The target is a RimJ/RimL family protein N-acetyltransferase from Niveibacterium.

Target sequence: MLTAPPPKLQLEPLAAHHAAPFWPHAQDAALYAYVPIEQPESEVAVAAWFARLAAGAPAALQEEWLNWAVVLPTEDAVAGIVQATVVPDGEAELAYLIAPAFWQRGIGYHAVRMMIDWLWRERAVTTLRAVADTRNLRSQQLLERLGFVLAGEVPSSIRGEPSIDRVYAGHVRGVQRVA

The starting design is a 70-residue minibinder: MNILEFIKKQYRKAYRSVNRSWDEFFKEILKEAKTEEEREFIEKLQKAYKENEMTPEEVLAELLEFFKKR

This is the structural model for those sequences.
Amino acid sequence: MLTAPPPKLQLEPLAAHHAAPFWPHAQDAALYAYVPIEQPESEVAVAAWFARLAAGAPAALQEEWLNWAVVLPTEDAVAGIVQATVVPDGEAELAYLIAPAFWQRGIGYHAVRMMIDWLWRERAVTTLRAVADTRNLRSQQLLERLGFVLAGEVPSSIRGEPSIDRVYAGHVRGVQRVA
Amino acid sequence: MNILEFIKKQYRKAYRSVNRSWDEFFKEILKEAKTEEEREFIEKLQKAYKENEMTPEEVLAELLEFFKKR
């Protein structure tokens, strides 16, 4: 949409209290179709999950886990989460989970863009990686719009079933080139 | 992917899931065991975890240390 304004959203550090405004949207099974995450059974389960994500990485991994809620203040809603695993040498692996009610509104694209900009500024990240299941065309298209390039495919599994991940490589400069 | 990075990937996957299931973690790590020594070590840690004698973080630290020397 060439003339549409960007979506109004905020990235807040993920916390258990984001579960309540996310829970109505977390119940759509399509959210979990192509990710190795089981659908939560309750709002309490979402809150516990978010608290666990927010707790950060164990020391043995020597990495930093960053998680944000994608907040839509004018709708009193949380659309999903965006995540980064920051490792030494300026590299980050990105992940995101946006509920179907918020697809096709630019929310996922804008949220990941905001996260990438933050990672460059606040963690000196320059090299990016992400994966998407081969069947997850929406995620692959989002990564391609962000300027990621398909770098390979690897075997994987989702809830015990065989799957294939497409591995995407990106660079902060390449993602920001159009801006 | 080297074994250390594979172990880290599987730990992230297990830790970050909604229902946290460590069964898949150990299953995947066991598939990568190349020797009886490696298999026995992984199985020892799995047993200790199941018996509540080790936390997942302690299991991770021991796995990384064991495979770092290889």

The target's site combines nonpolar side chains, including Pro40, Trp49, Leu53, Pro58, Ala60, Leu61 and Trp65, with charged Glu38, Arg52 and Glu63 and polar Thr85 and Ser157. The binder meets it with helix 1, the following loop and helix 4. All structures and binding outcomes here are computational estimates, and none has been measured.

## Trial 1

Q: What does V18P, in the binder's loop, do?

A: Predicted binding stays about the same. Proline keeps valine's contacts with target Pro40 and Trp49 and its backbone hydrogen bond to Arg52. It also reaches target Ile37, while binder Arg12 loses touch with target Trp65.

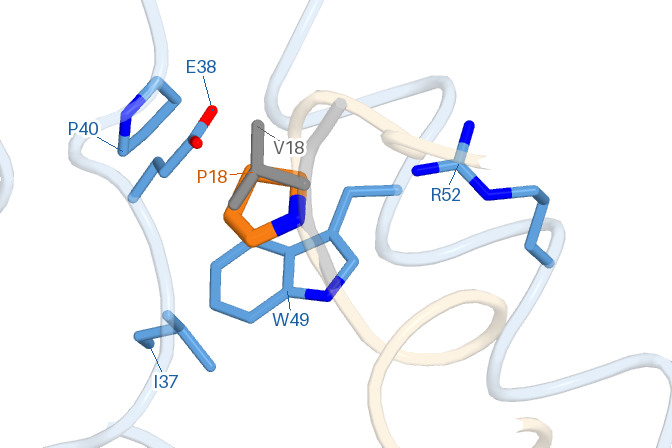
V18P, with the old side chain gray, the new one orange, and target residues including Ile37, Pro40 and Trp49 blue. Here and below, any dashes link polar atoms that lie close in one sampled model; a bond that most other predictions lack is treated as absent in the text.

## Trial 2

Q: How does R20M, in the same loop, fare?

A: It is predicted to improve binding and joins the running best. Arginine lay against target Arg52, positive beside positive, so neutral methionine probably relieves repulsion, though it makes no steady contact here. Binder Tyr15 also gains a hydrogen bond to the Arg52 backbone, and binder Leu60 meets target Pro58.

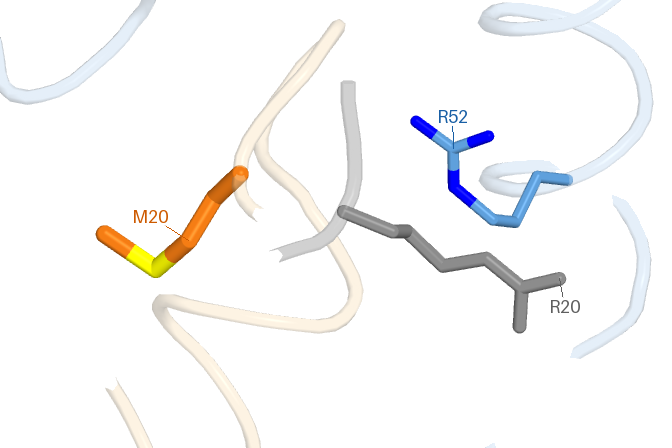
R20M beside target Arg52.

## Trial 3

Q: What follows from E24D in helix 2?

A: The modelled interface is about as good, so the swap is dropped. The charge is conserved, and neither side chain holds a target contact.

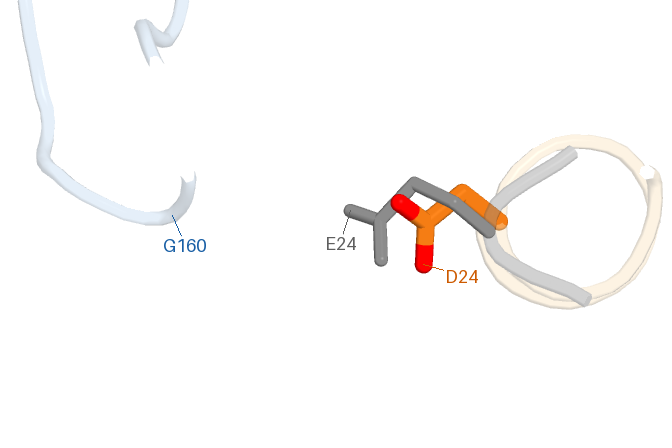
E24D with target Gly160.

## Trial 4

Q: How does the loop take V18L?

A: Binding is about equally likely, by the model, and valine stays. The larger leucine retains valine's contacts and adds packing and a backbone hydrogen bond with target Glu38, to no evident benefit.

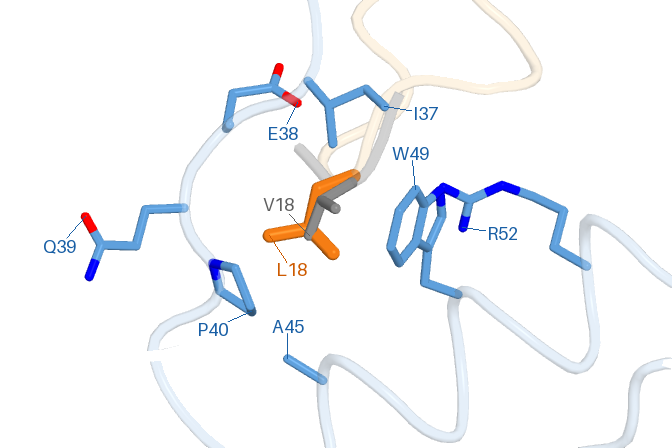
V18L among target Glu38, Pro40, Trp49 and Arg52.

## Trial 5

Q: What happens with Y11F in helix 1?

A: The modelled interface improves, and the swap is carried forward. The ring still rests on target Pro58 and Leu61 but leaves Trp65. Shedding the hydroxyl may suit these nonpolar neighbours.

Other shifts leave the cause uncertain. Binder Tyr15 gains contact with target Pro58 as binder Leu60 loses it, Tyr15 gives up its hydrogen bond to the backbone of target Arg52, and binder Glu24 forms one with target Ser157.

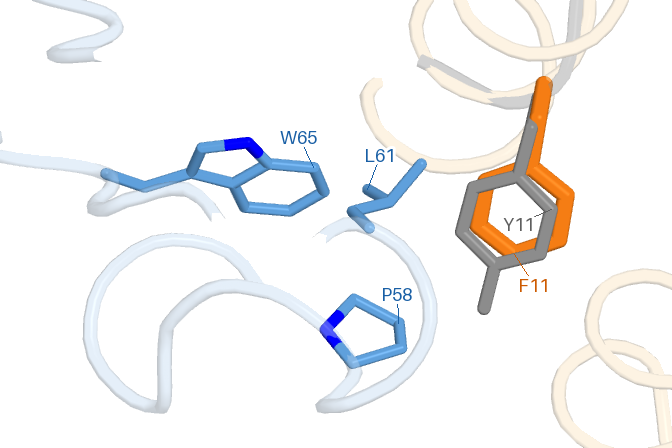
Y11F with target Pro58, Leu61 and Trp65.

## Trial 6

Q: With Phe11 in the binder, what does E24D do?

A: Predicted binding again changes little, and glutamate remains. The shorter aspartate loses the hydrogen bond to target Ser157, which suggests that this bond contributes little.

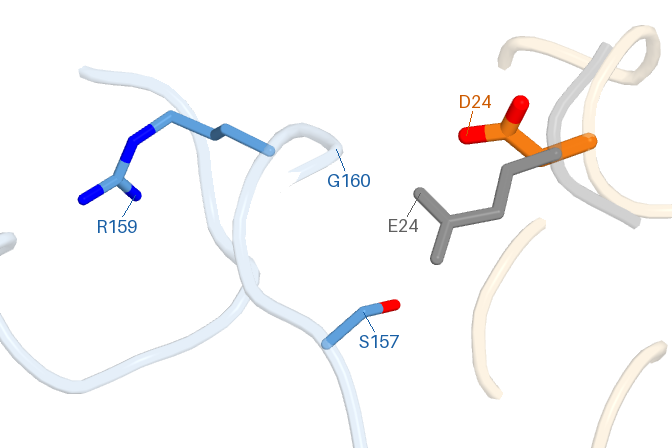
E24D near target Ser157, Arg159 and Gly160.

## Trial 7

Q: How does V18P fare in the loop of the present running best?

A: It comes out level in the model and is not kept. Proline again adds target Ile37 to valine's contacts, and binder Arg16 gains a salt bridge with target Glu63, without a clear payoff.

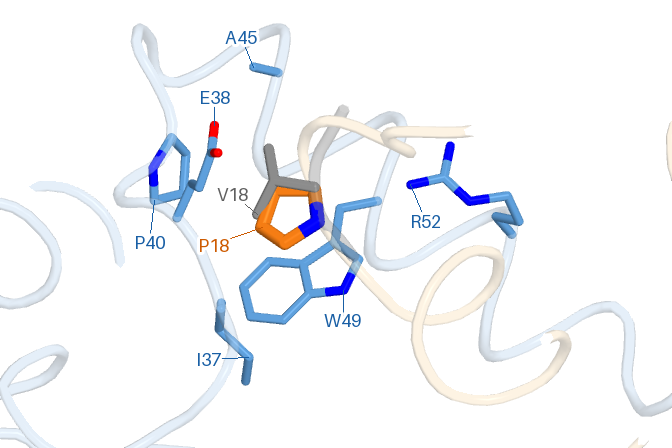
V18P among target Ile37, Pro40, Trp49 and Arg52.

## Trial 8

Q: What is the effect of A48K in helix 3?

A: Expected binding is essentially unchanged, so alanine stays. Neither residue has a lasting contact with the target, which probably leaves the added charge too remote to matter.

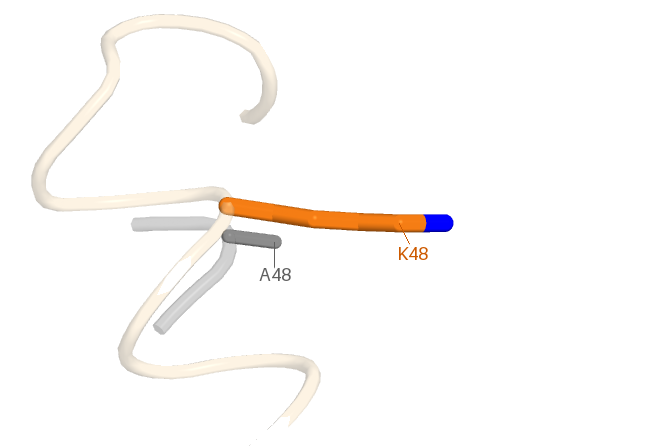
A48K, with no target residue close enough to draw.

## Trial 9

Q: What does R16V, at the end of helix 1, do?

A: It is predicted to impair binding severely and is rejected. Valine preserves the backbone hydrogen bond to target Trp49 and the packing against Leu53 and Trp65, but cannot replace arginine's hydrogen bond to Thr85.

Binder Phe11, Tyr15 and Glu24 also lose contacts with target Leu61, Arg52 and Ser157, respectively. Arginine's reach and polar tip may help seat the whole helix.

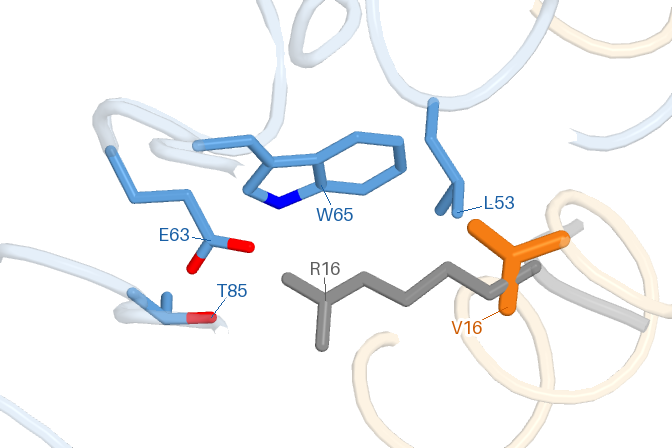
R16V with target Leu53, Glu63, Trp65 and Thr85.

## Trial 10

Q: How does helix 2 respond to E24W?

A: The modelled interface holds about steady, and the swap is left out. Tryptophan trades the hydrogen bond with target Ser157 for contact with Gly160. Binder Lys13 meanwhile moves a hydrogen bond from target Ser157 to Ser156.

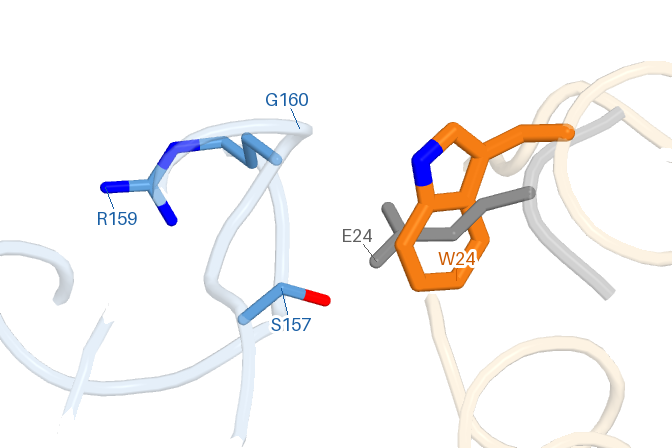
E24W near target Ser157, Arg159 and Gly160.

## Trial 11

Q: What comes of V18S in the loop?

A: The model finds no real difference, so valine is retained. Serine keeps the existing contacts and hydrogen-bonds to the backbone of target Glu38, as does binder Ser17, while binder Asn19 leans on that glutamate. Every variant at binder position 18 keeps the backbone bond to target Arg52, which may explain the tolerance.

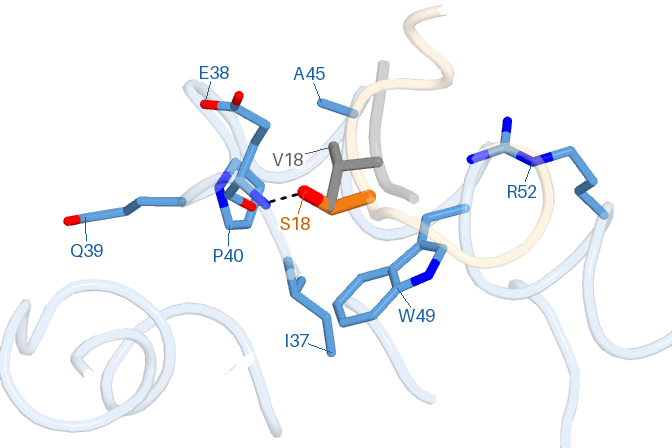
V18S among target Glu38, Pro40, Trp49 and Arg52.

## Trial 12

Q: How does R16N in helix 1 compare with the running best?

A: The design is far less likely to bind, by the model, and is discarded. Asparagine holds on to target Trp49 and Leu53 but loses the Trp65 packing and the Thr85 hydrogen bond. Polarity without length appears insufficient.

Binder Phe11 and Glu24 again part from target Leu61 and Ser157, although binder Val18 picks up target Ala45.

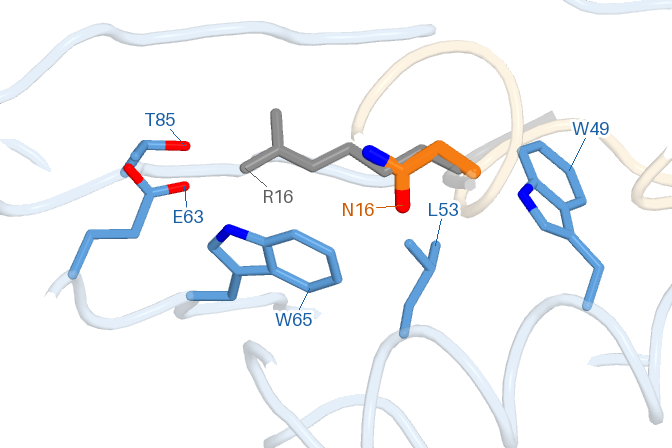
R16N with target Trp49, Leu53, Trp65 and Thr85.

## Trial 13

Q: What results from R12N in helix 1?

A: The modelled interface deteriorates sharply, so arginine stays. Its salt bridge with target Glu63 becomes a hydrogen bond from a short, neutral side chain, and the lost charge pairing is the likely cause. The bond from binder Glu24 to target Ser157 also goes, but trial 6 suggests it is dispensable.

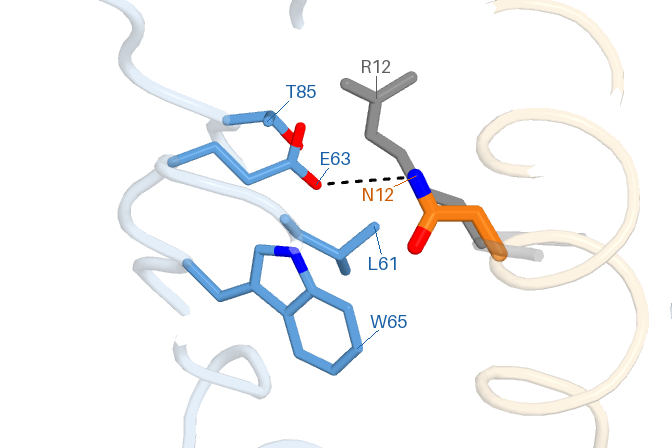
R12N with target Leu61, Glu63, Trp65 and Thr85.

## Trial 14

Q: What does M20D do in the loop?

A: It is predicted to impair binding and is not adopted. In the running best, methionine now lies against target Arg52. Aspartate makes no steady contact, and binder Tyr15 loses its packing on Arg52 too.

Opposite charges might be expected to attract, yet no salt bridge forms. Aspartate may be too short, or too costly to strip of water.

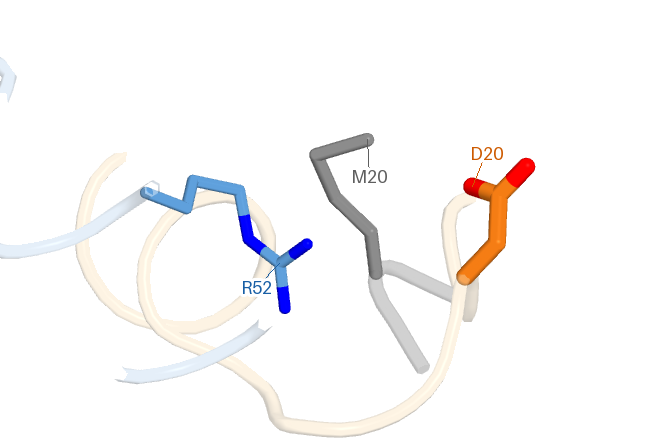
M20D beside target Arg52.

## Trial 15

Q: How does R12F in helix 1 fare?

A: By the model, binding becomes much less likely, and the swap is rejected. Phenylalanine settles against target Trp65 but forfeits the Glu63 salt bridge, while binder Phe11 and Glu24 lose target Leu61 and Ser157.

Binder Arg16 gains a hydrogen bond to target Gln83, and binder Leu60 touches target Pro58, but these gains apparently cannot replace the charge pair.

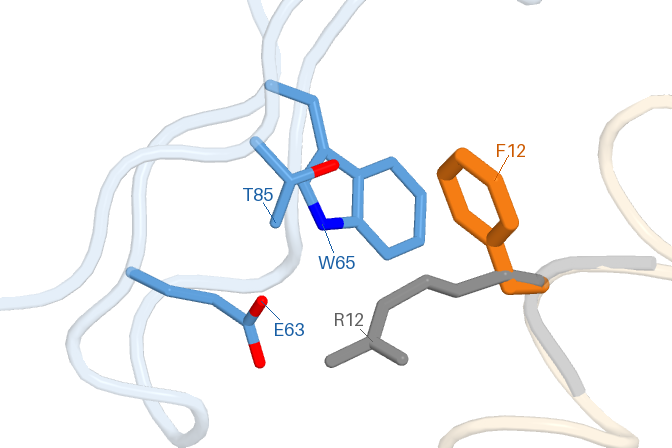
R12F with target Glu63, Trp65 and Thr85.

## The overall best

The best design carries Y11F/R20M. It is predicted to bind far better than the start, and its interface is modelled with confidence.

Final sequence: MNILEFIKKQFRKAYRSVNMSWDEFFKEILKEAKTEEEREFIEKLQKAYKENEMTPEEVLAELLEFFKKR

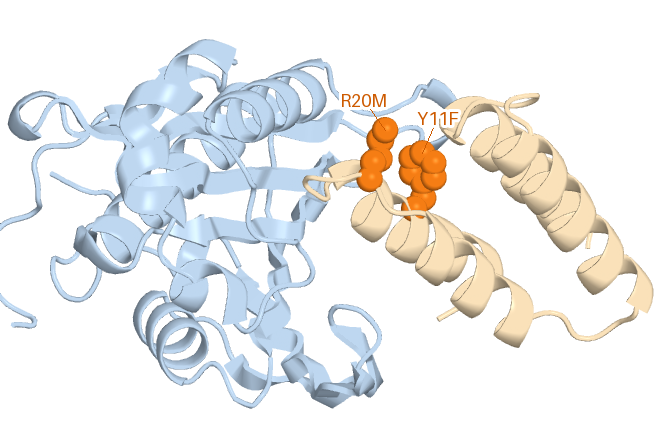
The final complex, with the target pale blue, the binder pale orange and the Y11F/R20M side chains as orange spheres.

## What this target wants

The predictions favor two arginines on binder helix 1: Arg12 to pair with target Glu63, and Arg16 to lie along target Leu53 and Trp65 and reach Thr85. Every replacement tried for either carries a large predicted cost.

They also favor nonpolar side chains at binder positions 11 and 20: phenylalanine over tyrosine against target Pro58 and Leu61, and methionine beside target Arg52. Binder Lys8, Lys13, Tyr15, Ser17, Glu57, Leu60 and Leu64 make further contacts, but no swap tests their importance.

Binder positions 18, 24 and 48 tolerate the swaps tried, and added contacts at 18 bring no clear predicted gain. By the model, the things to avoid are giving up the charge at binder position 12, shortening the side chain at 16, and placing arginine or aspartate at 20.